The target is the eukaryotic dynein light chain.

Target sequence: MCDRKAVIKNADMLDEMQQDSVECATQALEKYNIEKDIAAHIKKQFDKKYNPTWHCIVGRNFGSYVTHETKHFIYFYLGQVAILLFKSD

Starting minibinder sequence: MKVEVNKKERNILLEKDGRILLVQFDEDGIVHNWLLMTEKGRPLEAEQYDAEEFRREQEGLSEEERIEVAVEMMKEVLEELLQ

Predicted structure:
Amino acid sequence: MCDRKAVIKNADMLDEMQQDSVECATQALEKYNIEKDIAAHIKKQFDKKYNPTWHCIVGRNFGSYVTHETKHFIYFYLGQVAILLFKSD
Amino acid sequence: MKVEVNKKERNILLEKDGRILLVQFDEDGIVHNWLLMTEKGRPLEAEQYDAEEFRREQEGLSEEERIEVAVEMMKEVLEELLQ
Repeated sequence: MCDRKAVIKNADMLDEMQQDSVECATQALEKYNIEKDIAAHIKKQFDKKYNPTWHCIVGRNFGSYVTHETKHFIYFYLGQVAILLFKSD
Repeated sequence: MKVEVNKKERNILLEKDGRILLVQFDEDGIVHNWLLMTEKGRPLEAEQYDAEEFRREQEGLSEEERIEVAVEMMKEVLEELLQ
């Protein structure tokens, strides 16, 4: 069952991009079981749609270490999985 | 280089030359990812590892030994990123 609840914790990103991030991550979690493949899928999709260079990691609670002062940034949960996706300067 | 291991939050913080490398590891001491950021916490780069490859390579090591390996590995990663 892929009824994971999306909770956006922090974002500096256009609303359309935020929706794409959540949708892309949802598809990745349905298709892949390995964190590296999940992260790679999201990065590749964003590089294609929004130009390089995006970084994505899948993990847990990044909250206290990361600020929203970046450009093109989103930190969200899908269920218990934390996803950090951002574009490098 | 400053290094701080937090076993409760399961991370390693490495700091050098105005950069912070945050490394997350799991309950068994296996590294999953790193995040490079500025002193203020702005993300710059990141990498997601295949943690199961590390688990296979480090089979037989204790949690403490795995964390020690992780610290040395991530020191080298931070040095490369600073160049």

Every structure and outcome here is a computed prediction, and none comes from a binding experiment.

What happens when the binder takes N33A in strand 4 and K40A in a loop? The variant ranks better and becomes the parent sequence. N33 lay against the target's I57 and hydrogen-bonded to the backbone of V58. Alanine gives up that bond but touches both I57 and F62, and the binder's L22 and L35 also reach F62. Position 40 only grazes the target's T67, before and after. A small side chain may let the hydrophobic surfaces settle together, though neither mutation can be credited alone.

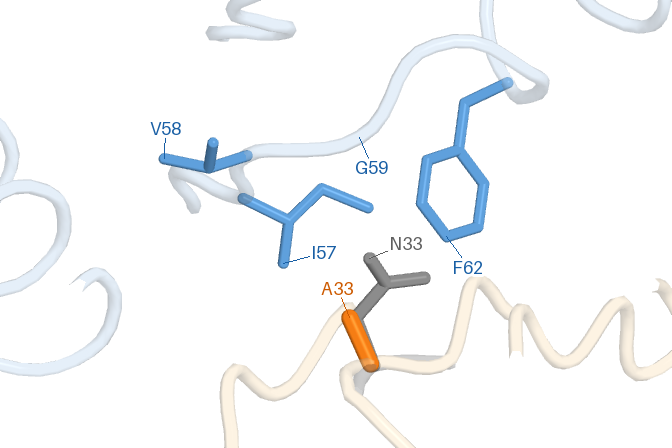
N33A, with the old side chain in gray, the new one in orange and the target's I57, V58, G59 and F62 in blue. These views use one predicted model apiece and draw its polar contacts as dashes; the text goes by what most predictions agree on, which may be fewer bonds.

How does the loop mutation E9M fare? It ranks about the same, so the parent sequence stays. A backbone hydrogen bond to the target's N61 gives way to methionine resting against that residue, apparently an even exchange.

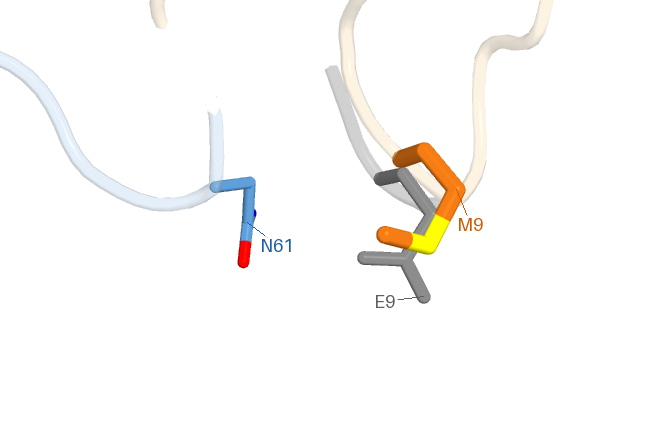
E9M beside the target's N61.

What about L13I and L22I, in strands 2 and 3? The calculation shows no real preference, and neither is kept. Position 13 loses its faint contact with the target's Y65, while I22 holds on to Y65 but lets go of F62. These contacts seem to have some slack.

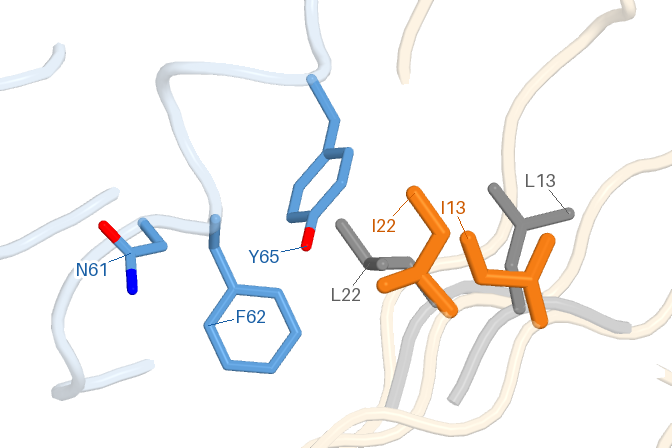
L13I and L22I near the target's N61, F62 and Y65.

What comes of pairing L22V with L35R in strand 4? This variant scores far below the parent sequence, with no reliable placement on the target. L22 had covered the target's F62 and Y65, and L35 had sat among F62, L84 and F86. Putting a charge into that hydrophobic patch is a likely cost, but the shorter valine may contribute too.

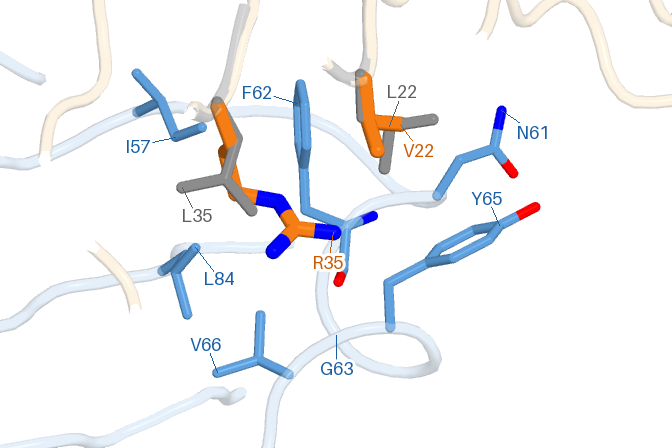
L22V and L35R laid onto the earlier design's pose, near the target's I57, F62, Y65, V66 and L84.

How does the calculation treat A46R, in strand 5? It is strongly disfavored. Alanine fitted against the target's I57 and F86. Arginine keeps I57, reaches H55 and hydrogen-bonds to the backbone of C56, but leaves F86. The binder's E45 also loses the target's H55, and its Q48 loses a hydrogen bond to the target's E35. The long side chain probably disturbs the fit of the whole strand.

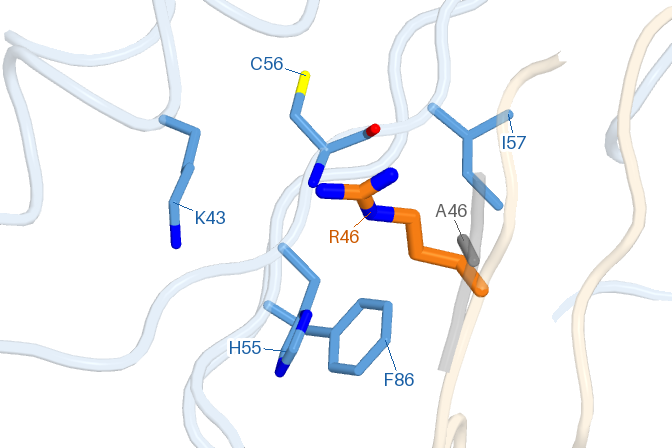
A46R among the target's H55, C56, I57 and F86.

Do E9K and the strand 5 mutation E47I make a difference? Together they leave the ranking essentially level and are not carried forward. K9 only brushes the target's N61 and Y65, and position 47 stays at the fringe of I57. Elsewhere, the binder's R42 nears the like-charged target residue K71, and Q48 loses its bond to the target's E35. The contacts do not explain why these shifts cost so little.

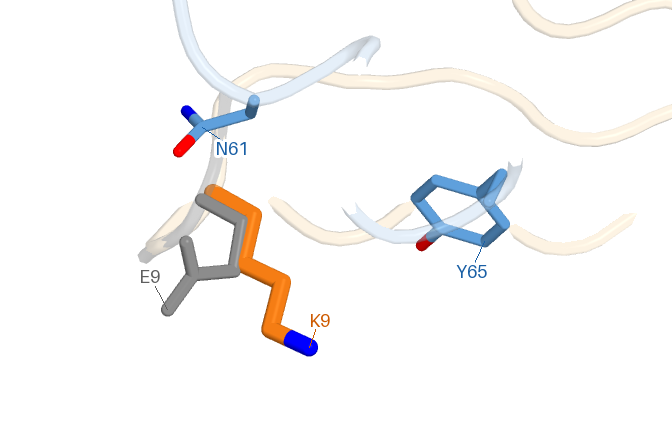
E9K near the target's N61 and Y65.

And L35I, which exchanges one isomer for another? It ranks worse. Of the target's F62, L84 and F86, all touched by leucine, isoleucine retains only F86. Branching closer to the backbone seems to leave it unable to span the patch, so shape matters as well as hydrophobicity.

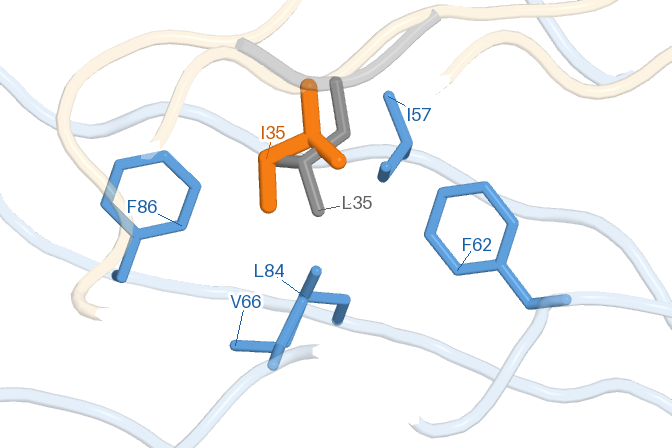
L35I facing the target's F62, L84 and F86.

Where does Q48L, in strand 5, land? It falls far below the parent sequence, and the model finds no dependable pose. Glutamine lay along the target's E35, K36, A39 and I57, hydrogen-bonding to E35 and the backbone of V58. Leucine cannot make those side-chain bonds, which plausibly accounts for the drop.

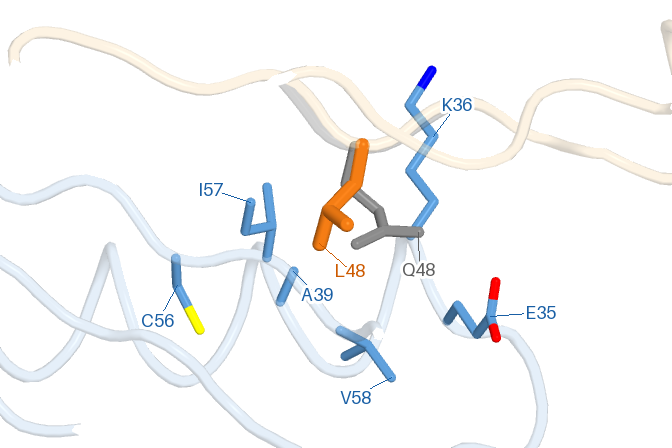
Q48L laid onto the earlier design's pose, by the target's E35, K36, A39, I57 and V58.

What if Q48W comes with the loop mutation R42E? The pair is computed to be very unfavorable. Tryptophan covers much the same target surface, but replaces glutamine's hydrogen bonds with a bond to the backbone of C56. The binder's H32, A33 and A46 lose contact with the target's E35, I57 and F86, respectively. E42 settles against the target's T70, which arginine had only skimmed. The bulky ring may displace its neighbors, although its effect is not isolated.

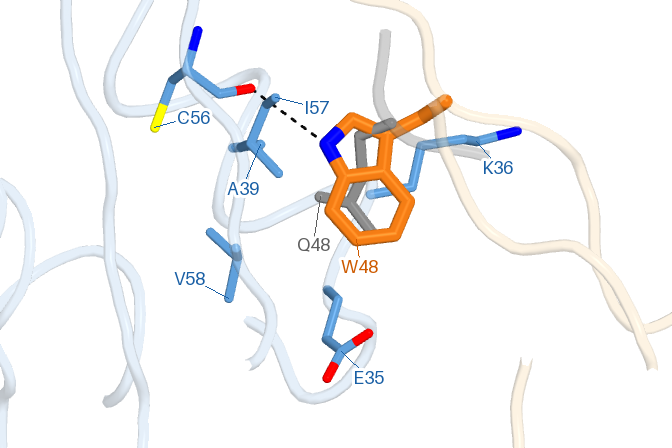
Q48W against the target's E35, K36, A39, C56, I57 and V58.

What does W34L do in strand 4? It is predicted to destabilize the complex greatly, and no trustworthy pose emerges. W34 has only glancing contact with the target's I57 and F62, so the interface offers little explanation. The tryptophan may instead support the binder's own fold.

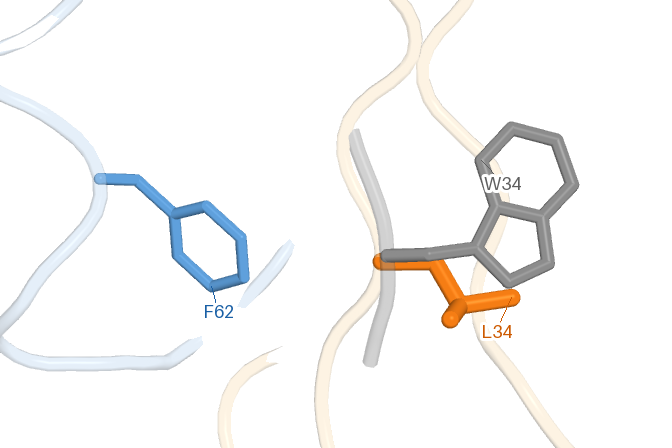
W34L laid onto the earlier design's pose, near the target's F62.

How does shortening a strand 5 side chain with E45D turn out? The variant scores above the parent sequence and replaces it. Glutamate simply leaned on the target's H55, whereas aspartate hydrogen-bonds to it. The shorter chain seems to put its carboxylate at a suitable distance, and the gain comes despite the binder's E9 losing its backbone bond to the target's N61.

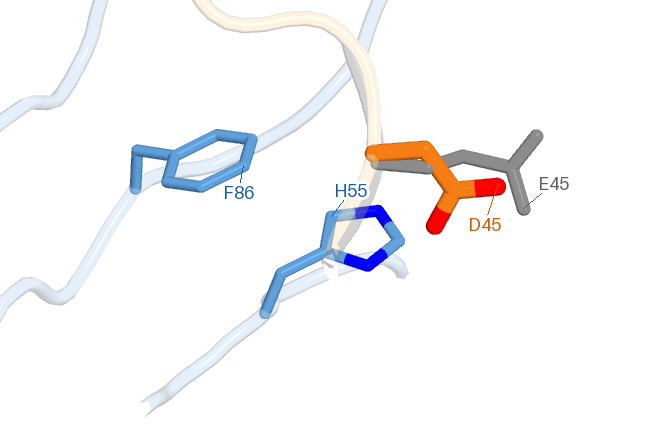
E45D beside the target's H55 and F86.

What is the result of combining L22M and Q48K? They rank far worse, leaving the binding pose unresolved. L22 had rested on the target's F62 and Y65, and Q48 had bonded to E35 and the V58 backbone. Lysine could in principle pair with the target's E35, but it lacks glutamine's amide and would sit near the positive K36. That fits the other results at position 48, though methionine may share the responsibility.

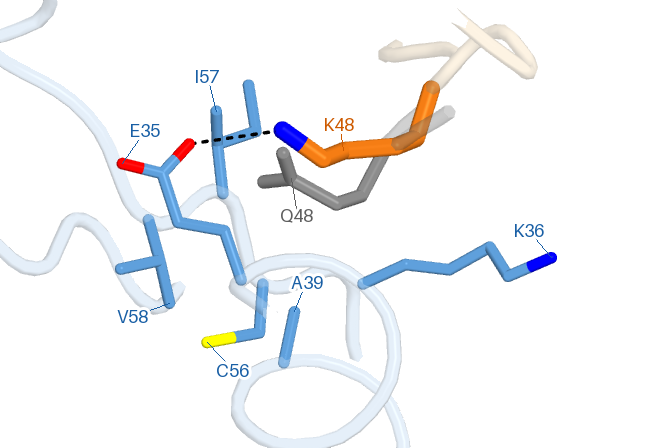
Q48K near the target's E35, K36, A39 and V58.

How about L35K on its own? The calculation heavily disfavors it and cannot dock it with confidence. The target's F62, L84 and F86 offer no counter-charge, so burying lysine there is probably costly. This supports the suspicion about arginine at the same position.

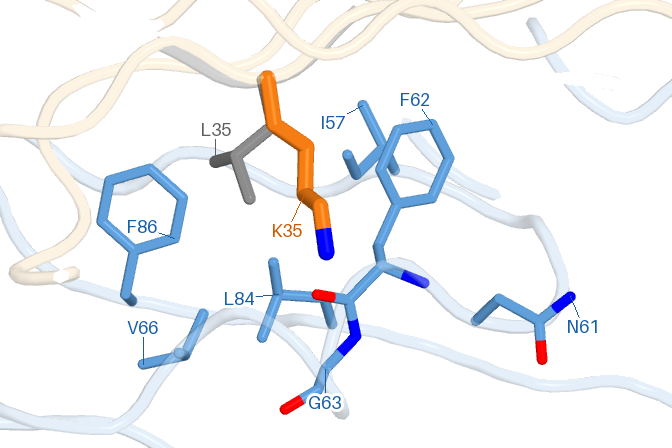
L35K laid onto the earlier design's pose, facing the target's F62, L84 and F86.

What follows from D45L? The variant scores below the parent sequence. The hydrogen bond to the target's H55 disappears, and leucine makes only slight contact with H55 and F86. Since aspartate outranks both glutamate and leucine, a well-placed polar bond appears to be what this position rewards.

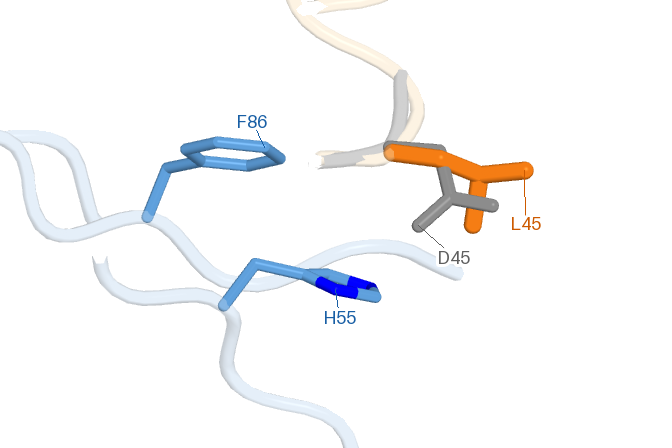
D45L near the target's H55 and F86.

What does the loop mutation P43A bring? It is predicted to stabilize the complex, and this variant becomes the parent sequence. Alanine keeps proline's contacts with the target's V66 and F86 and adds a backbone hydrogen bond to T70. The binder's G41 gains a further bond to the target's T67, and R42 meets the target's E69. Removing the proline ring frees a backbone NH and may let the loop lie closer.

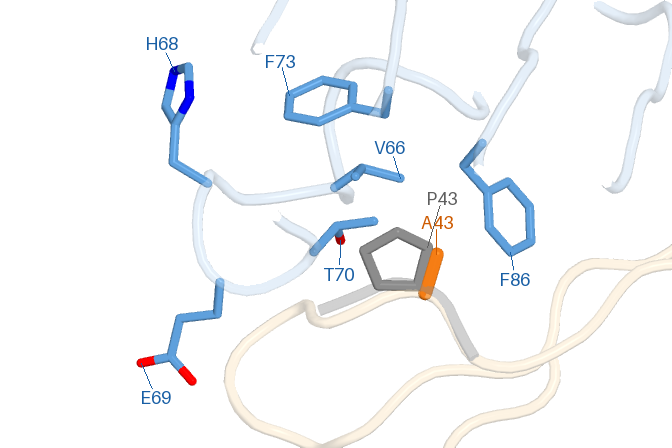
P43A among the target's V66, E69, T70 and F86.

How does E47P play out in strand 5? It ranks far worse, with no credible pose. E47 hardly reaches the target's I57, and isoleucine was tolerated here alongside E9K, so the cause is probably the backbone. Proline may distort the strand that presents the binder's D45, A46 and Q48.

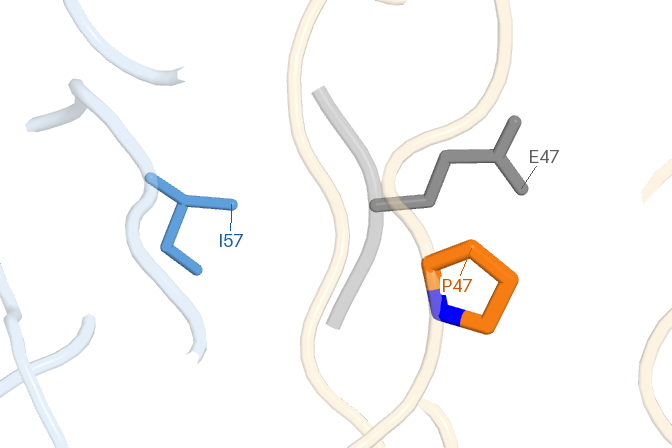
E47P laid onto the earlier design's pose, near the target's I57.

What does A33L do in strand 4? It is computed to be unfavorable and is not kept. Leucine still touches the target's I57 but loses F62, as does the binder's L35, and new contacts with the target's Y65 and T70 do not compensate. Like the original asparagine, leucine may be too large to let F62 nestle in.

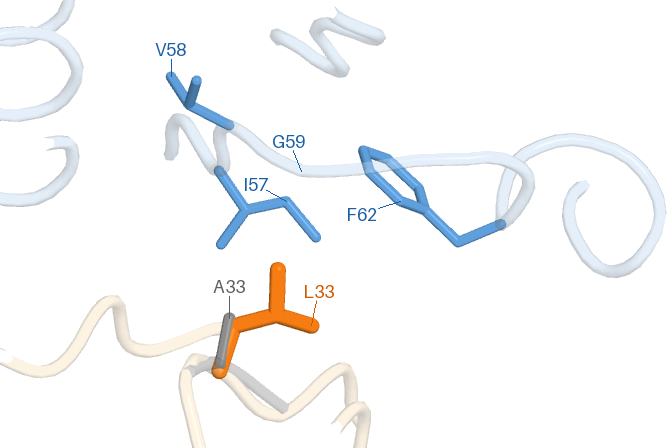
A33L by the target's I57, V58, G59 and F62.

The best design overall carries N33A, K40A, E45D and P43A. It ranks far better than the starting design, and its interface is predicted with confidence.

Final sequence: MKVEVNKKERNILLEKDGRILLVQFDEDGIVHAWLLMTEAGRALDAEQYDAEEFRREQEGLSEEERIEVAVEMMKEVLEELLQ

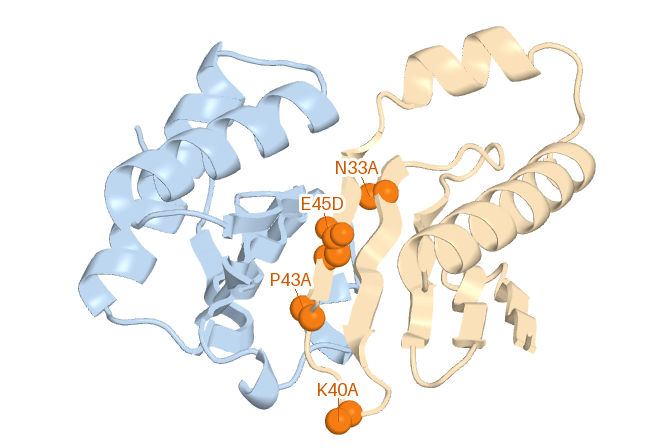
The whole final complex, with the target in pale blue, the binder in pale orange and the side chains that differ from the start as orange spheres.

The predictions favor a binder that fits closely over the target's hydrophobic I57, F62, L84 and F86, with leucine at binder position 35 and small alanines at 33 and 46. The binder's L22 and M37 extend this cover to the target's Y65, and isoleucine seems acceptable at 22.

Around that patch, the calculation prefers precise hydrogen bonding: glutamine at 48 for the target's E35 and V58 backbone, and aspartate at 45 for its H55. It also favors alanine over proline at 43, in a loop whose backbone bonds to the target's T67 and T70. Binder positions 9 and 13 appear more forgiving.

The changes predicted to weaken binding, and so the ones to avoid, are a positive charge or early branching at 35, bulk at 33 or 46, leucine at 45, replacement of Q48, proline at 47, and leucine in place of W34, which seems to matter despite scarcely meeting the target.